# Fitting an antibody to a greasy, acidic helical surface

This site poses a problem of mixed chemistry. Phenylalanine, methionine and alanine side chains offer nonpolar surface, but they lie among glutamates, whose carboxylates are costly to strip of water. A binder has to cover the first kind of group while pairing with the second or leaving it solvated.

The target is a Cro/C1-type helix-turn-helix domain protein from unclassified Caudoviricetes, possibly a single domain of a longer chain.

Target sequence: MKSNKMNIPVSINVCCAKHGKSKKEFAEFLGIKSQTLSNWLGGRTKPNIFQLEMMAAFFEMTIDEFIKIGA

The binder is an antibody Fv, made of the variable domains of a heavy chain (HC) and a light chain (LC).

Starting design: VH: EVQLVESGGGLIQPGGSLRLSCAASGFTFETVLMSWVRQAPGKGLEWVSVIYSEVLIIYADSVKGRFTISRDNSKNTLYLQMSSLRAEDTAVYYCARRTAKGLLYWGQGTMVTVSS VL: DIQMTQSPFTLSASVGDRVTITCRASQSVSSLLNWYQQKPGKAPKLLIYAISKLQSGVPSRFSGSESGTDFTLTISSLQPEDFATYYCQQYYGGILTFGQGTKVEIK

In silico complex, binder last:
């Protein structure tokens, strides 16, 4: 069964791997602490819309394209 | 081929306003974080502002409240509306495209001179 | 909050010299540290990104390294076309910060 839910942790992991970017580089670009990123990846907290825009900008795609990667 | 062409520079009196444009071609404009960087004569590089979308806009403290960055994705054009101009705003203004590596693509710059 | 202090301001050298330029960050959040070259009347050119990675087309005589909060650009054997001004630059939280620049001049 195919899920229609977005999965931001998967989008982050896949895009970092595809673009050869470390989690440290990603966090620095967003201006966040490593614990904040860990909480997102573990599903404990969710990024806000500004932070999602920063993620899409970092990987040079639209926010829709970024979200679809994890879906 | 990626091209960025700035225009709109000129001589203006203190307190005046000026709008810079940057025409972009050779890439998908709407997915790219665009920046303005300036350089006063004989001085170093100073970042001015960045835009991705209406949500993601950031300004340097030196220009906050006086400059407005915008983009028109249908025209592949970046803008910088400058107001309340001061002598210290005198500089060559570059538009630059951010890539995953950094500011890889730069325009030729447009000169803004703020003088009586 | 992040400041980049670049040294020296001016450096005089001869063709063939090993040249070292240093950039010091006020904090160790500098994985996205870049180096640019700028010649008079021209826009800056990206040389090195992510501390030590060479941009395509940049000669291998250029290298970048880090030790703590110190970042170094090295030109192993200076060539005539390398006389220029060099800038370090950092990203953090979408904000770009440039060093003051180092002008490399012919001796």
């Amino acid at each position: 069964m195919k899920s229609n839910k977005m999965n931001i942790p998967v989008s982050i992991n896949v895009c970092c791997a595809k673009h050869g970017k470390s989690k440290k580089e990603f966090a620095e670009f967003l201006g966040i602490k490593s614990q904040t990123l860990s909480n997102w990846l573990g599903g404990r907290t969710k990024p806000n819309i500004f932070q999602l825009e920063m993620m899409a900008a970092f990987f040079e795609m639209t926010i829709d394209e970024f979200i679809k990667i994890g879906a | 081929e990626v091209q960025l062409v700035e225009s709109g520079g000129g001589l203006i009196q203190p307190g005046g306003s000026l709008r810079l444009s940057c025409a972009a071609s050779g890439f998908t404009f709407e997915t790219v974080l665009m920046s303005w960087v300036r350089q006063a004569p004989g001085k170093g590089l100073e970042w001015v502002s960045v835009i991705y979308s209406e949500v993601l806009i950031i300004y340097a403290d030196s220009v906050k409240g006086r400059f407005t960055i915008s983009r028109d994705n249908s025209k592949n054009t970046l803008y910088l509306q400058m107001s309340s101009l001061r002598a210290e705003d005198t500089a060559v203004y570059y538009c630059a495209r951010r890539t995953a590596k950094g500011l890889l693509y730069w325009g030729q710059g447009t000169m803004v001179t703020v003088s009586s | 909050d992040i400041q980049m202090t670049q040294s020296p301001f001016t450096l005089s050298a001869s063709v063939g010299d090993r040249v070292t330029i240093t950039c010091r960050a006020s904090q160790s959040v500098s994985s996205l540290l870049n180096w640019y070259q700028q010649k008079p009347g021209k826009a800056p050119k990206l040389l090195i990104y992510a501390i030590s990675k060479l941009q395509s087309g940049v000669p291998s005589r250029f290298s970048g390294s880090e030790s703590g909060t110190d970042f170094t650009l090295t030109i192993s054997s200076l060539q005539p076309e390398d006389f220029a001004t060099y800038y370090c630059q950092q990203y953090y939280g979408g904000i770009l910060t440039f060093g003051q620049g180092t002008k490399v001049e012919i001796k």

Numbering runs sequentially along each chain and follows no antibody scheme. Binder residues carry HC or LC, and all others belong to the target. Every structure and outcome here is computed, with nothing measured in a laboratory. Each mutant is built on, and compared with, the best design so far, called the baseline.

## LC S31N

This mutant scores level with the starting design. In CDR-L1, LC Ser31 packs on Glu25 and hydrogen bonds to Glu28 through side chain and backbone. Asparagine preserves that bonding while its packing shifts to Lys24 and Glu28. One small polar residue seems to stand in for another, and serine stays.

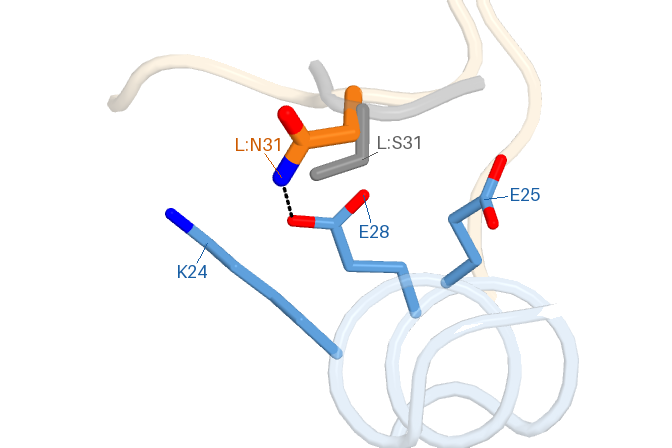
LC S31N with target Lys24, Glu25 and Glu28; close-ups show the old side chain in gray, the new in orange and target residues in blue. Only one of the repeated predictions is pictured each time, with dashes for its possible hydrogen bonds; the text counts only contacts that most of the models share.

## HC L56N

With HC L56N, the antibody is expected to be a weaker binder. HC Leu56, in CDR-H2, rests against Phe50, Glu53 and Met54 on a target helix. Asparagine touches Ile49 instead, and the antibody adopts a different pose. A short polar amide is probably a poor cover for this largely greasy patch.

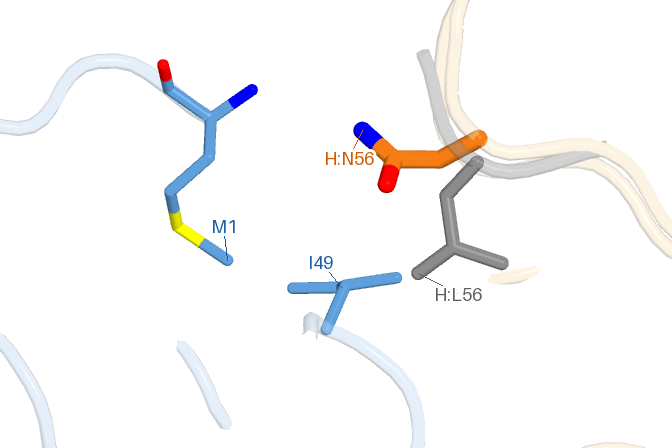
HC L56N with target Met1 and Ile49, the old binder laid onto the new pose.

## HC L56F

Phenylalanine at the same position scores below the baseline. The ring keeps Phe50 and Met54 and reaches Ala57, but leaves Glu53. Elsewhere, HC Tyr52 loses its packing on Ala56, and LC Ser30 its backbone hydrogen bond to Glu28. Nonpolar character alone appears insufficient, perhaps because a rigid ring displaces its neighbours.

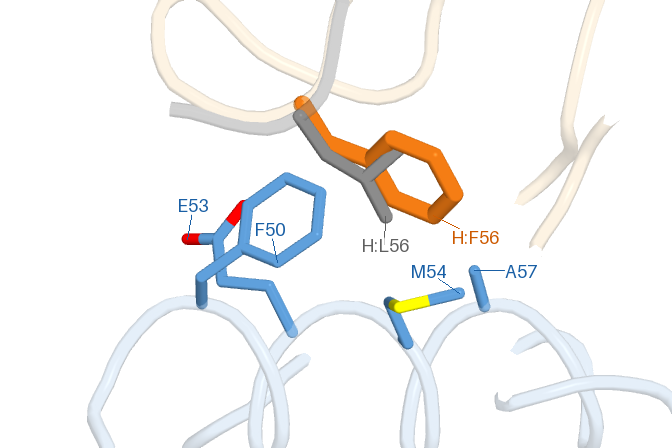
HC L56F with target Phe50, Glu53, Met54 and Ala57.

## LC G93Q

The LC G93Q mutant is expected to be a stronger binder. LC Gly93, in CDR-L3, hydrogen bonds backbone to backbone with Glu28 and Phe29. Glutamine gives that up, packs on Gly31 and hydrogen bonds to its backbone, which a glycine leaves accessible.

The change spreads. LC Tyr91 gains a hydrogen bond to the Phe29 backbone, LC Lys53 forms a salt bridge with Glu25, and HC Thr31 packs on Glu60. Meanwhile HC Arg98 leaves Phe29, LC Leu32 leaves Glu25, and LC Ser30 loses its bond to Glu28. The benefit may come from this resettling as well as from the amide itself. This mutant becomes the baseline.

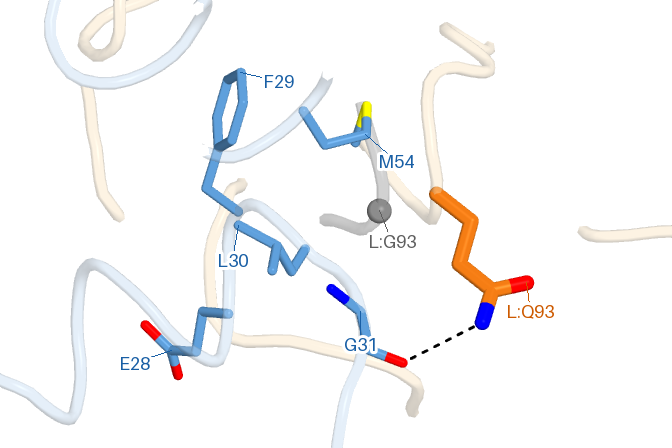
LC G93Q with target Glu28, Phe29, Leu30, Gly31 and Met54.

## HC Y52H

Histidine here scores above the baseline. HC Tyr52, in CDR-H2, packs on Glu53, Ala56 and Ala57 and hydrogen bonds to the Met61 backbone. Histidine retains the alanine contacts and the Met61 bond, and now hydrogen bonds to Glu53. A compact ring with polar nitrogens plausibly suits a flat patch bordered by a carboxylate.

HC Thr31 also gains a backbone hydrogen bond with Met61, although HC Glu30 comes close to the like-charged Glu65. The histidine is carried forward.

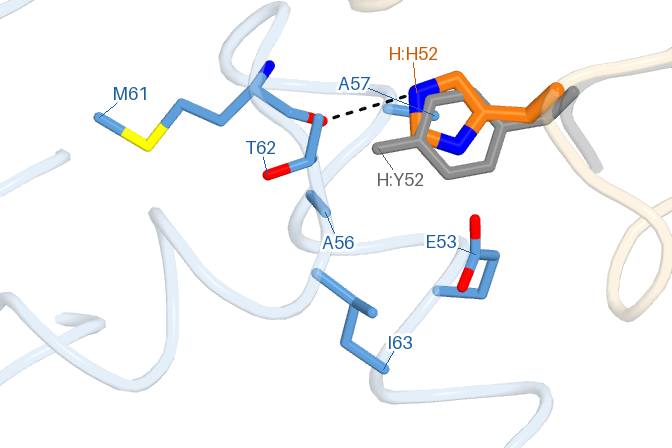
HC Y52H with target Glu53, Ala56, Ala57, Met61, Thr62 and Ile63.

## HC V55T, LC S31G and LC Y92F

Together, these substitutions score about the same as the baseline. Threonine, shaped much like HC Val55, packs on the same Ile49 and Glu53. LC Gly31 loses serine's hydrogen bond and only grazes Glu28, while LC Phe92 settles on Gly31, which tyrosine merely brushed. Small gains and losses could be cancelling, and none of the changes is kept.

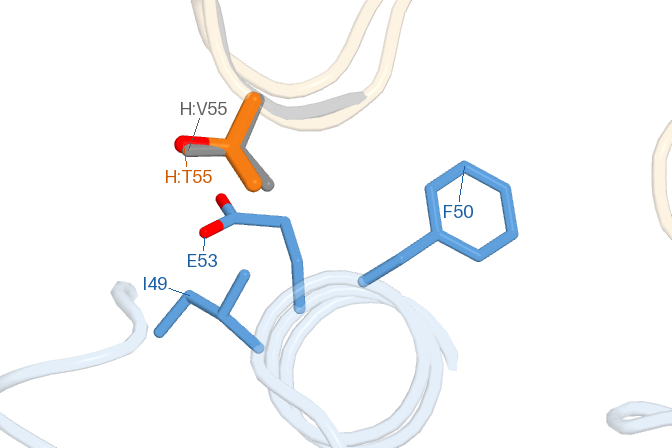
HC V55T with target Ile49, Phe50 and Glu53.

## HC L56H

This mutant is expected to be a much weaker binder. Histidine contacts Phe50, Glu53 and Met54 just as leucine does, and HC Val55 slips off Ile49. These contacts hardly explain so large a drop. One possibility is that the ring's nitrogens are buried without partners, a cost leucine never pays.

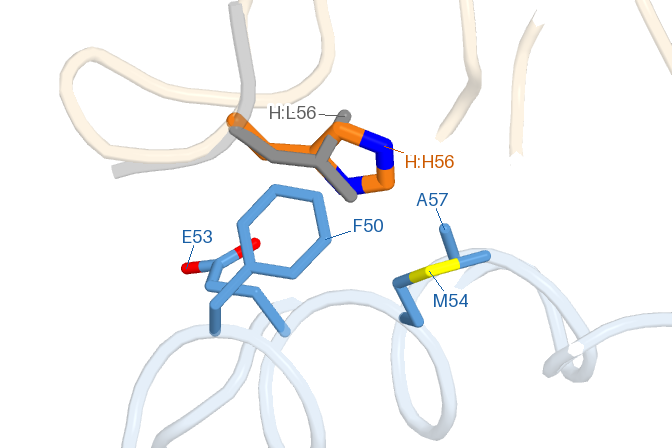
HC L56H with target Phe50, Glu53, Met54 and Ala57.

## HC V32E, H52V and S53Y

The combination scores far below the baseline. In the baseline, HC Val32 packs on Glu60, HC His52 links Glu53 to the Met61 backbone, and HC Ser53 hydrogen bonds to Glu53. The mutant has no reliable pose, so its contacts cannot be read. Repulsion from Glu60, loss of histidine's bonds and crowding by tyrosine are all plausible, and cannot be separated.

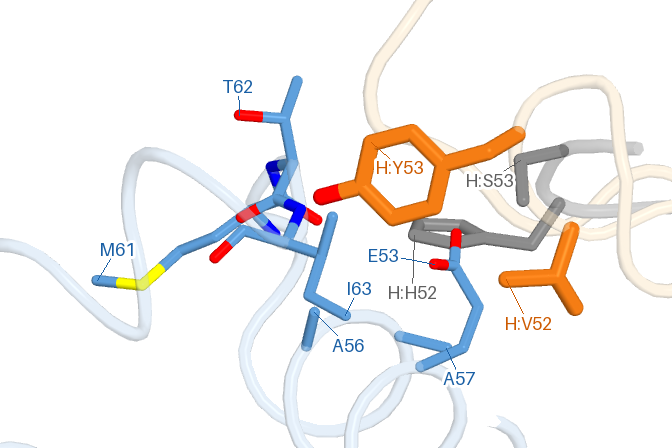
HC H52V and S53Y laid onto the earlier design's pose, with target Glu53, Ala56, Ala57 and Met61.

## HC V55I

Isoleucine leaves predicted binding essentially unchanged. It packs on Ile49 and Glu53, as valine does, so the extra carbon seems to find little new surface. The baseline keeps valine.

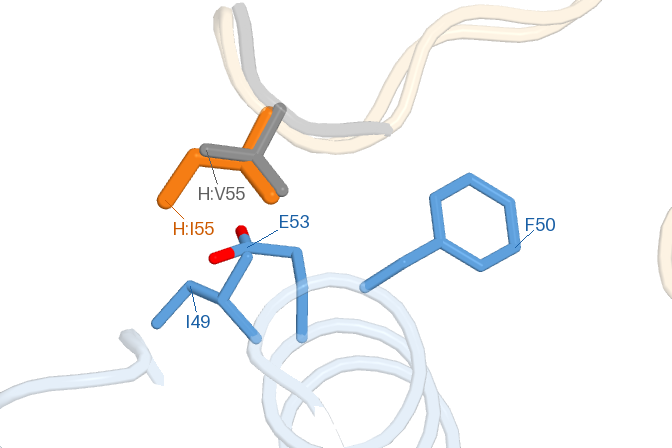
HC V55I with target Ile49, Phe50 and Glu53.

## LC Q93G

Returning to glycine gives what is expected to be a weaker binder. Backbone bonding to Glu28 and Phe29 replaces the Gly31 contacts, and HC Arg98 packs on Phe29 and bonds to the backbones of Ala57 and Phe58. HC Thr31 and HC Val32 lose their packing on Glu60, and HC Glu30 moves away from Glu65. Glutamine is thus preferred with either tyrosine or histidine at HC 52, and it stays.

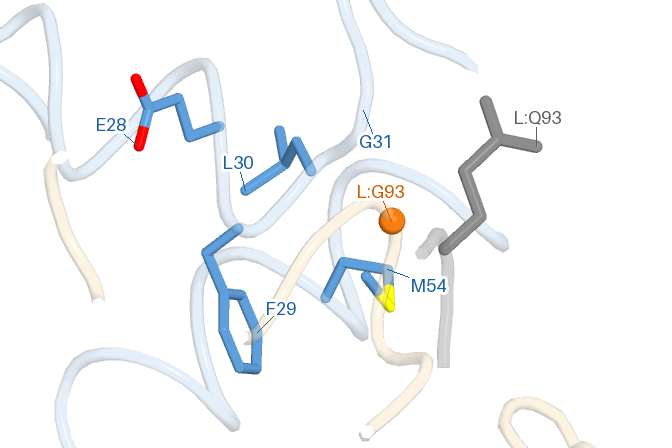
LC Q93G with target Glu28, Phe29, Leu30, Gly31 and Met54.

## HC K101N

This substitution scores on a par with the baseline. HC Lys101, in CDR-H3, has no consistent contact with the target, and asparagine only brushes Lys21. The position appears too peripheral for this swap to matter, and lysine remains.

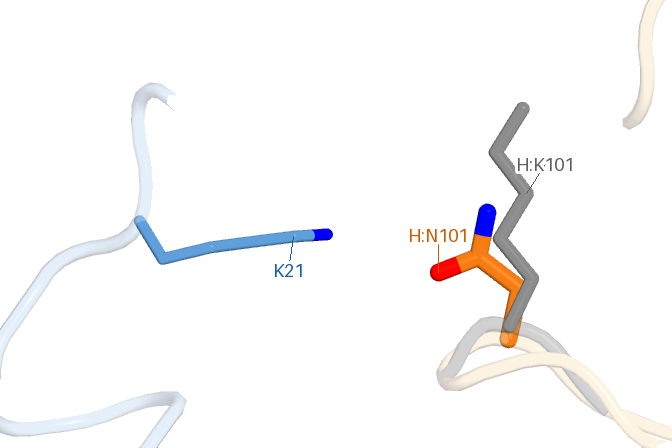
HC K101N with target Lys21.

## LC S31K

No real change in binding is predicted for LC S31K. Serine's hydrogen bond to Glu28 gives way to simple packing, and the lysine forms no salt bridge. Placing a positive charge near a glutamate does not guarantee a useful pair. The baseline stands.

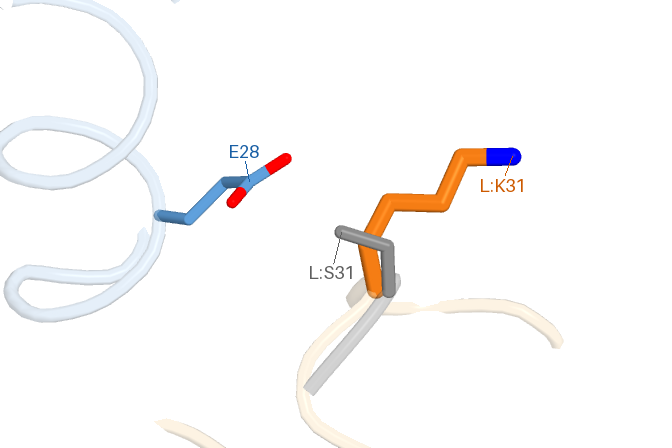
LC S31K with target Glu28.

## HC S53T

Threonine scores below serine at this CDR-H2 position. It keeps the hydrogen bond to Glu53 and adds packing there, but HC Thr31 loses its backbone bond with Met61. HC Glu30 also withdraws from Glu65, and LC Ser31 gains a backbone bond to Glu28. The added methyl group may nudge the heavy-chain loops out of their preferred fit.

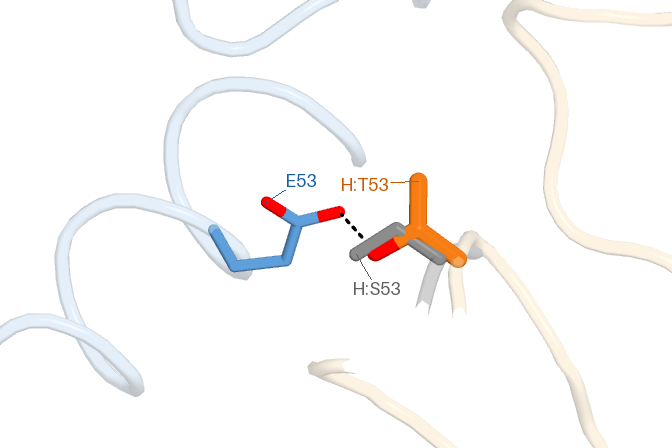
HC S53T with target Glu53.

## HC E30R, V55I and R98L

This mutant is expected to be a stronger binder. In CDR-H1, HC Glu30 packs on Thr62 and sits near Glu65; arginine replaces that like-charge pairing with a salt bridge. HC Ile55 adds Phe50 to its Ile49 and Glu53 contacts. HC Leu98, like the arginine before it, scarcely reaches Glu60, and HC Thr31 loses its backbone-to-backbone bond with Met61.

Charge reversal is an attractive explanation, especially as V55I alone made no difference, but neither E30R nor R98L is tested separately. All three substitutions enter the baseline.

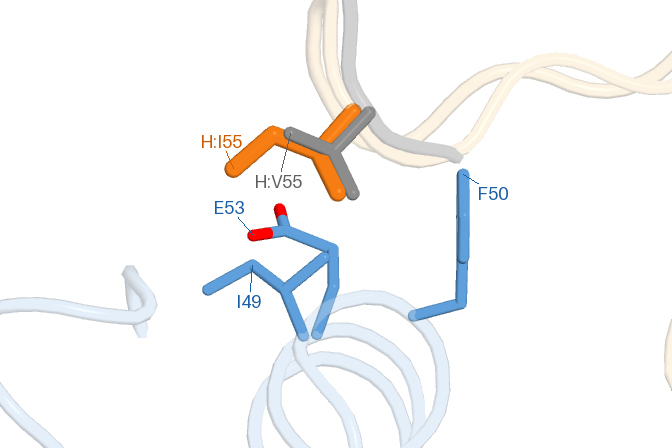
HC V55I with target Ile49, Phe50 and Glu53.

## HC R30K, T31Y and L56V

These substitutions together score below the baseline. HC Lys30 packs on Thr62 without the Glu65 salt bridge. HC Tyr31 spreads over Glu60, Met61, Thr62 and Glu65 and hydrogen bonds to Glu65, but gives up threonine's bond to the Glu60 backbone. HC Val56 touches Phe50 as well as leucine's Glu53 and Met54. HC Ser53 gains packing on Glu53, while HC His52 loses its Met61 bond. Broader contact may fail to compensate for lost bonds to the target backbone.

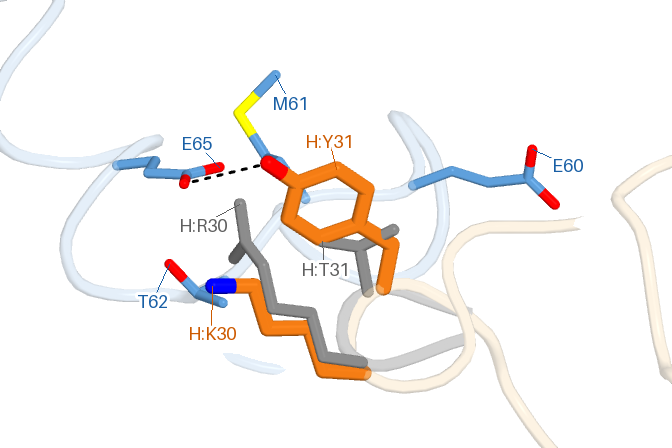
HC T31Y and R30K with target Glu60, Met61, Thr62 and Glu65.

## HC R30K

On its own, lysine scores about level with arginine. The Glu65 salt bridge again gives way to packing on Thr62, and HC Thr31 recovers its backbone bond with Met61. The bridge therefore looks dispensable, and the previous mutant's decline probably involves T31Y, L56V or both. Arginine stays.

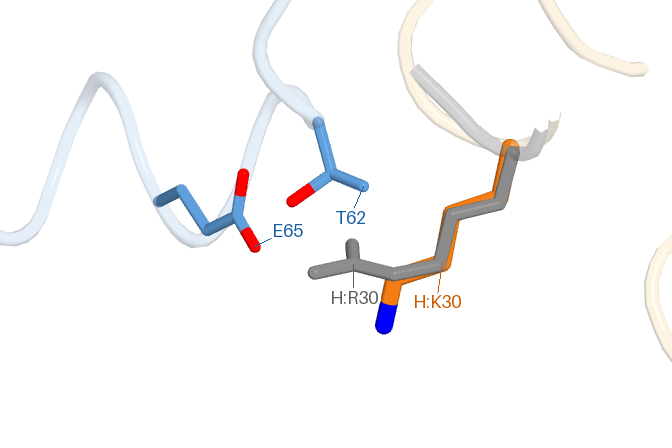
HC R30K with target Thr62 and Glu65.

## HC S53G

Glycine is expected to bind about as well as serine. The hydroxyl is gone, but the backbones of HC Gly53, Ile55 and Leu56 now hydrogen bond to Glu53. HC Ile58 gains packing on Phe50, and HC Ile55 loses its packing on Glu53. The loop's own amides appear able to hold the carboxylate. Serine is retained.

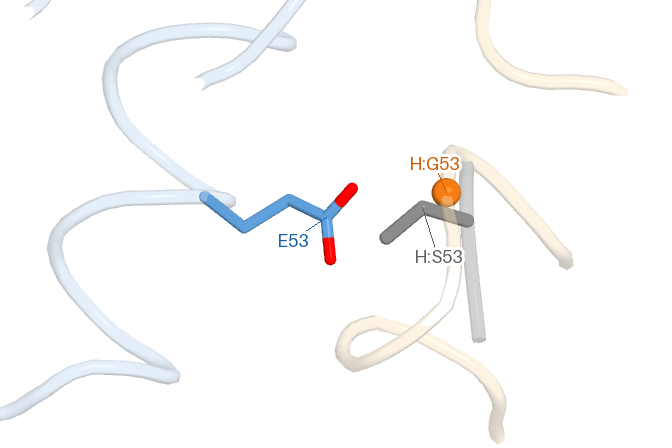
HC S53G with target Glu53.

## The resulting design

The best design overall carries HC E30R, Y52H, V55I and R98L with LC G93Q. It scores far above the start, and its interface is predicted with confidence.

Final design: VH: EVQLVESGGGLIQPGGSLRLSCAASGFTFRTVLMSWVRQAPGKGLEWVSVIHSEILIIYADSVKGRFTISRDNSKNTLYLQMSSLRAEDTAVYYCARLTAKGLLYWGQGTMVTVSS VL: DIQMTQSPFTLSASVGDRVTITCRASQSVSSLLNWYQQKPGKAPKLLIYAISKLQSGVPSRFSGSESGTDFTLTISSLQPEDFATYYCQQYYQGILTFGQGTKVEIK

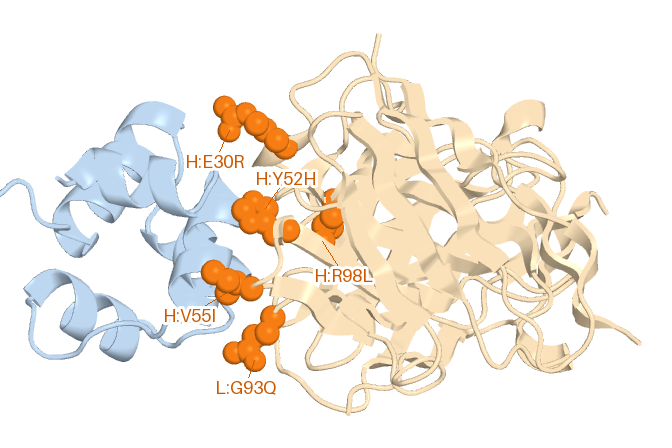
The whole final complex, with the target in pale blue, the binder in pale orange and side chains that differ from the start as orange spheres.

## What this target wants from a binder

The predictions favor a closely fitted CDR-H2 against the helix running from Ile49 to Ala57. Histidine at HC 52 covers the alanines while bonding to Glu53 and the Met61 backbone. HC 53 does best small, as serine or glycine, and HC 55 accepts valine or isoleucine. HC 56 prefers leucine against Met54.

On the light chain, they favor glutamine at LC 93 against Gly31, supported by LC Tyr91 on Phe29, which HC Leu33 also covers. Around the acidic rim, the best design pairs LC Lys53 with Glu25, HC Arg97 with Glu60 and HC Arg30 with Glu65, although lysine serves equally at HC 30. LC 31 and HC 101 tolerate the changes tried.

The modelled liabilities are asparagine, phenylalanine and especially histidine at HC 56, threonine at HC 53, and glycine at LC 93. More tentatively, since the evidence comes from combined substitutions, the predictions argue against acidic residues facing Glu60 or Glu65 and against trading bonds to the Glu60 and Met61 backbone for extra bulk.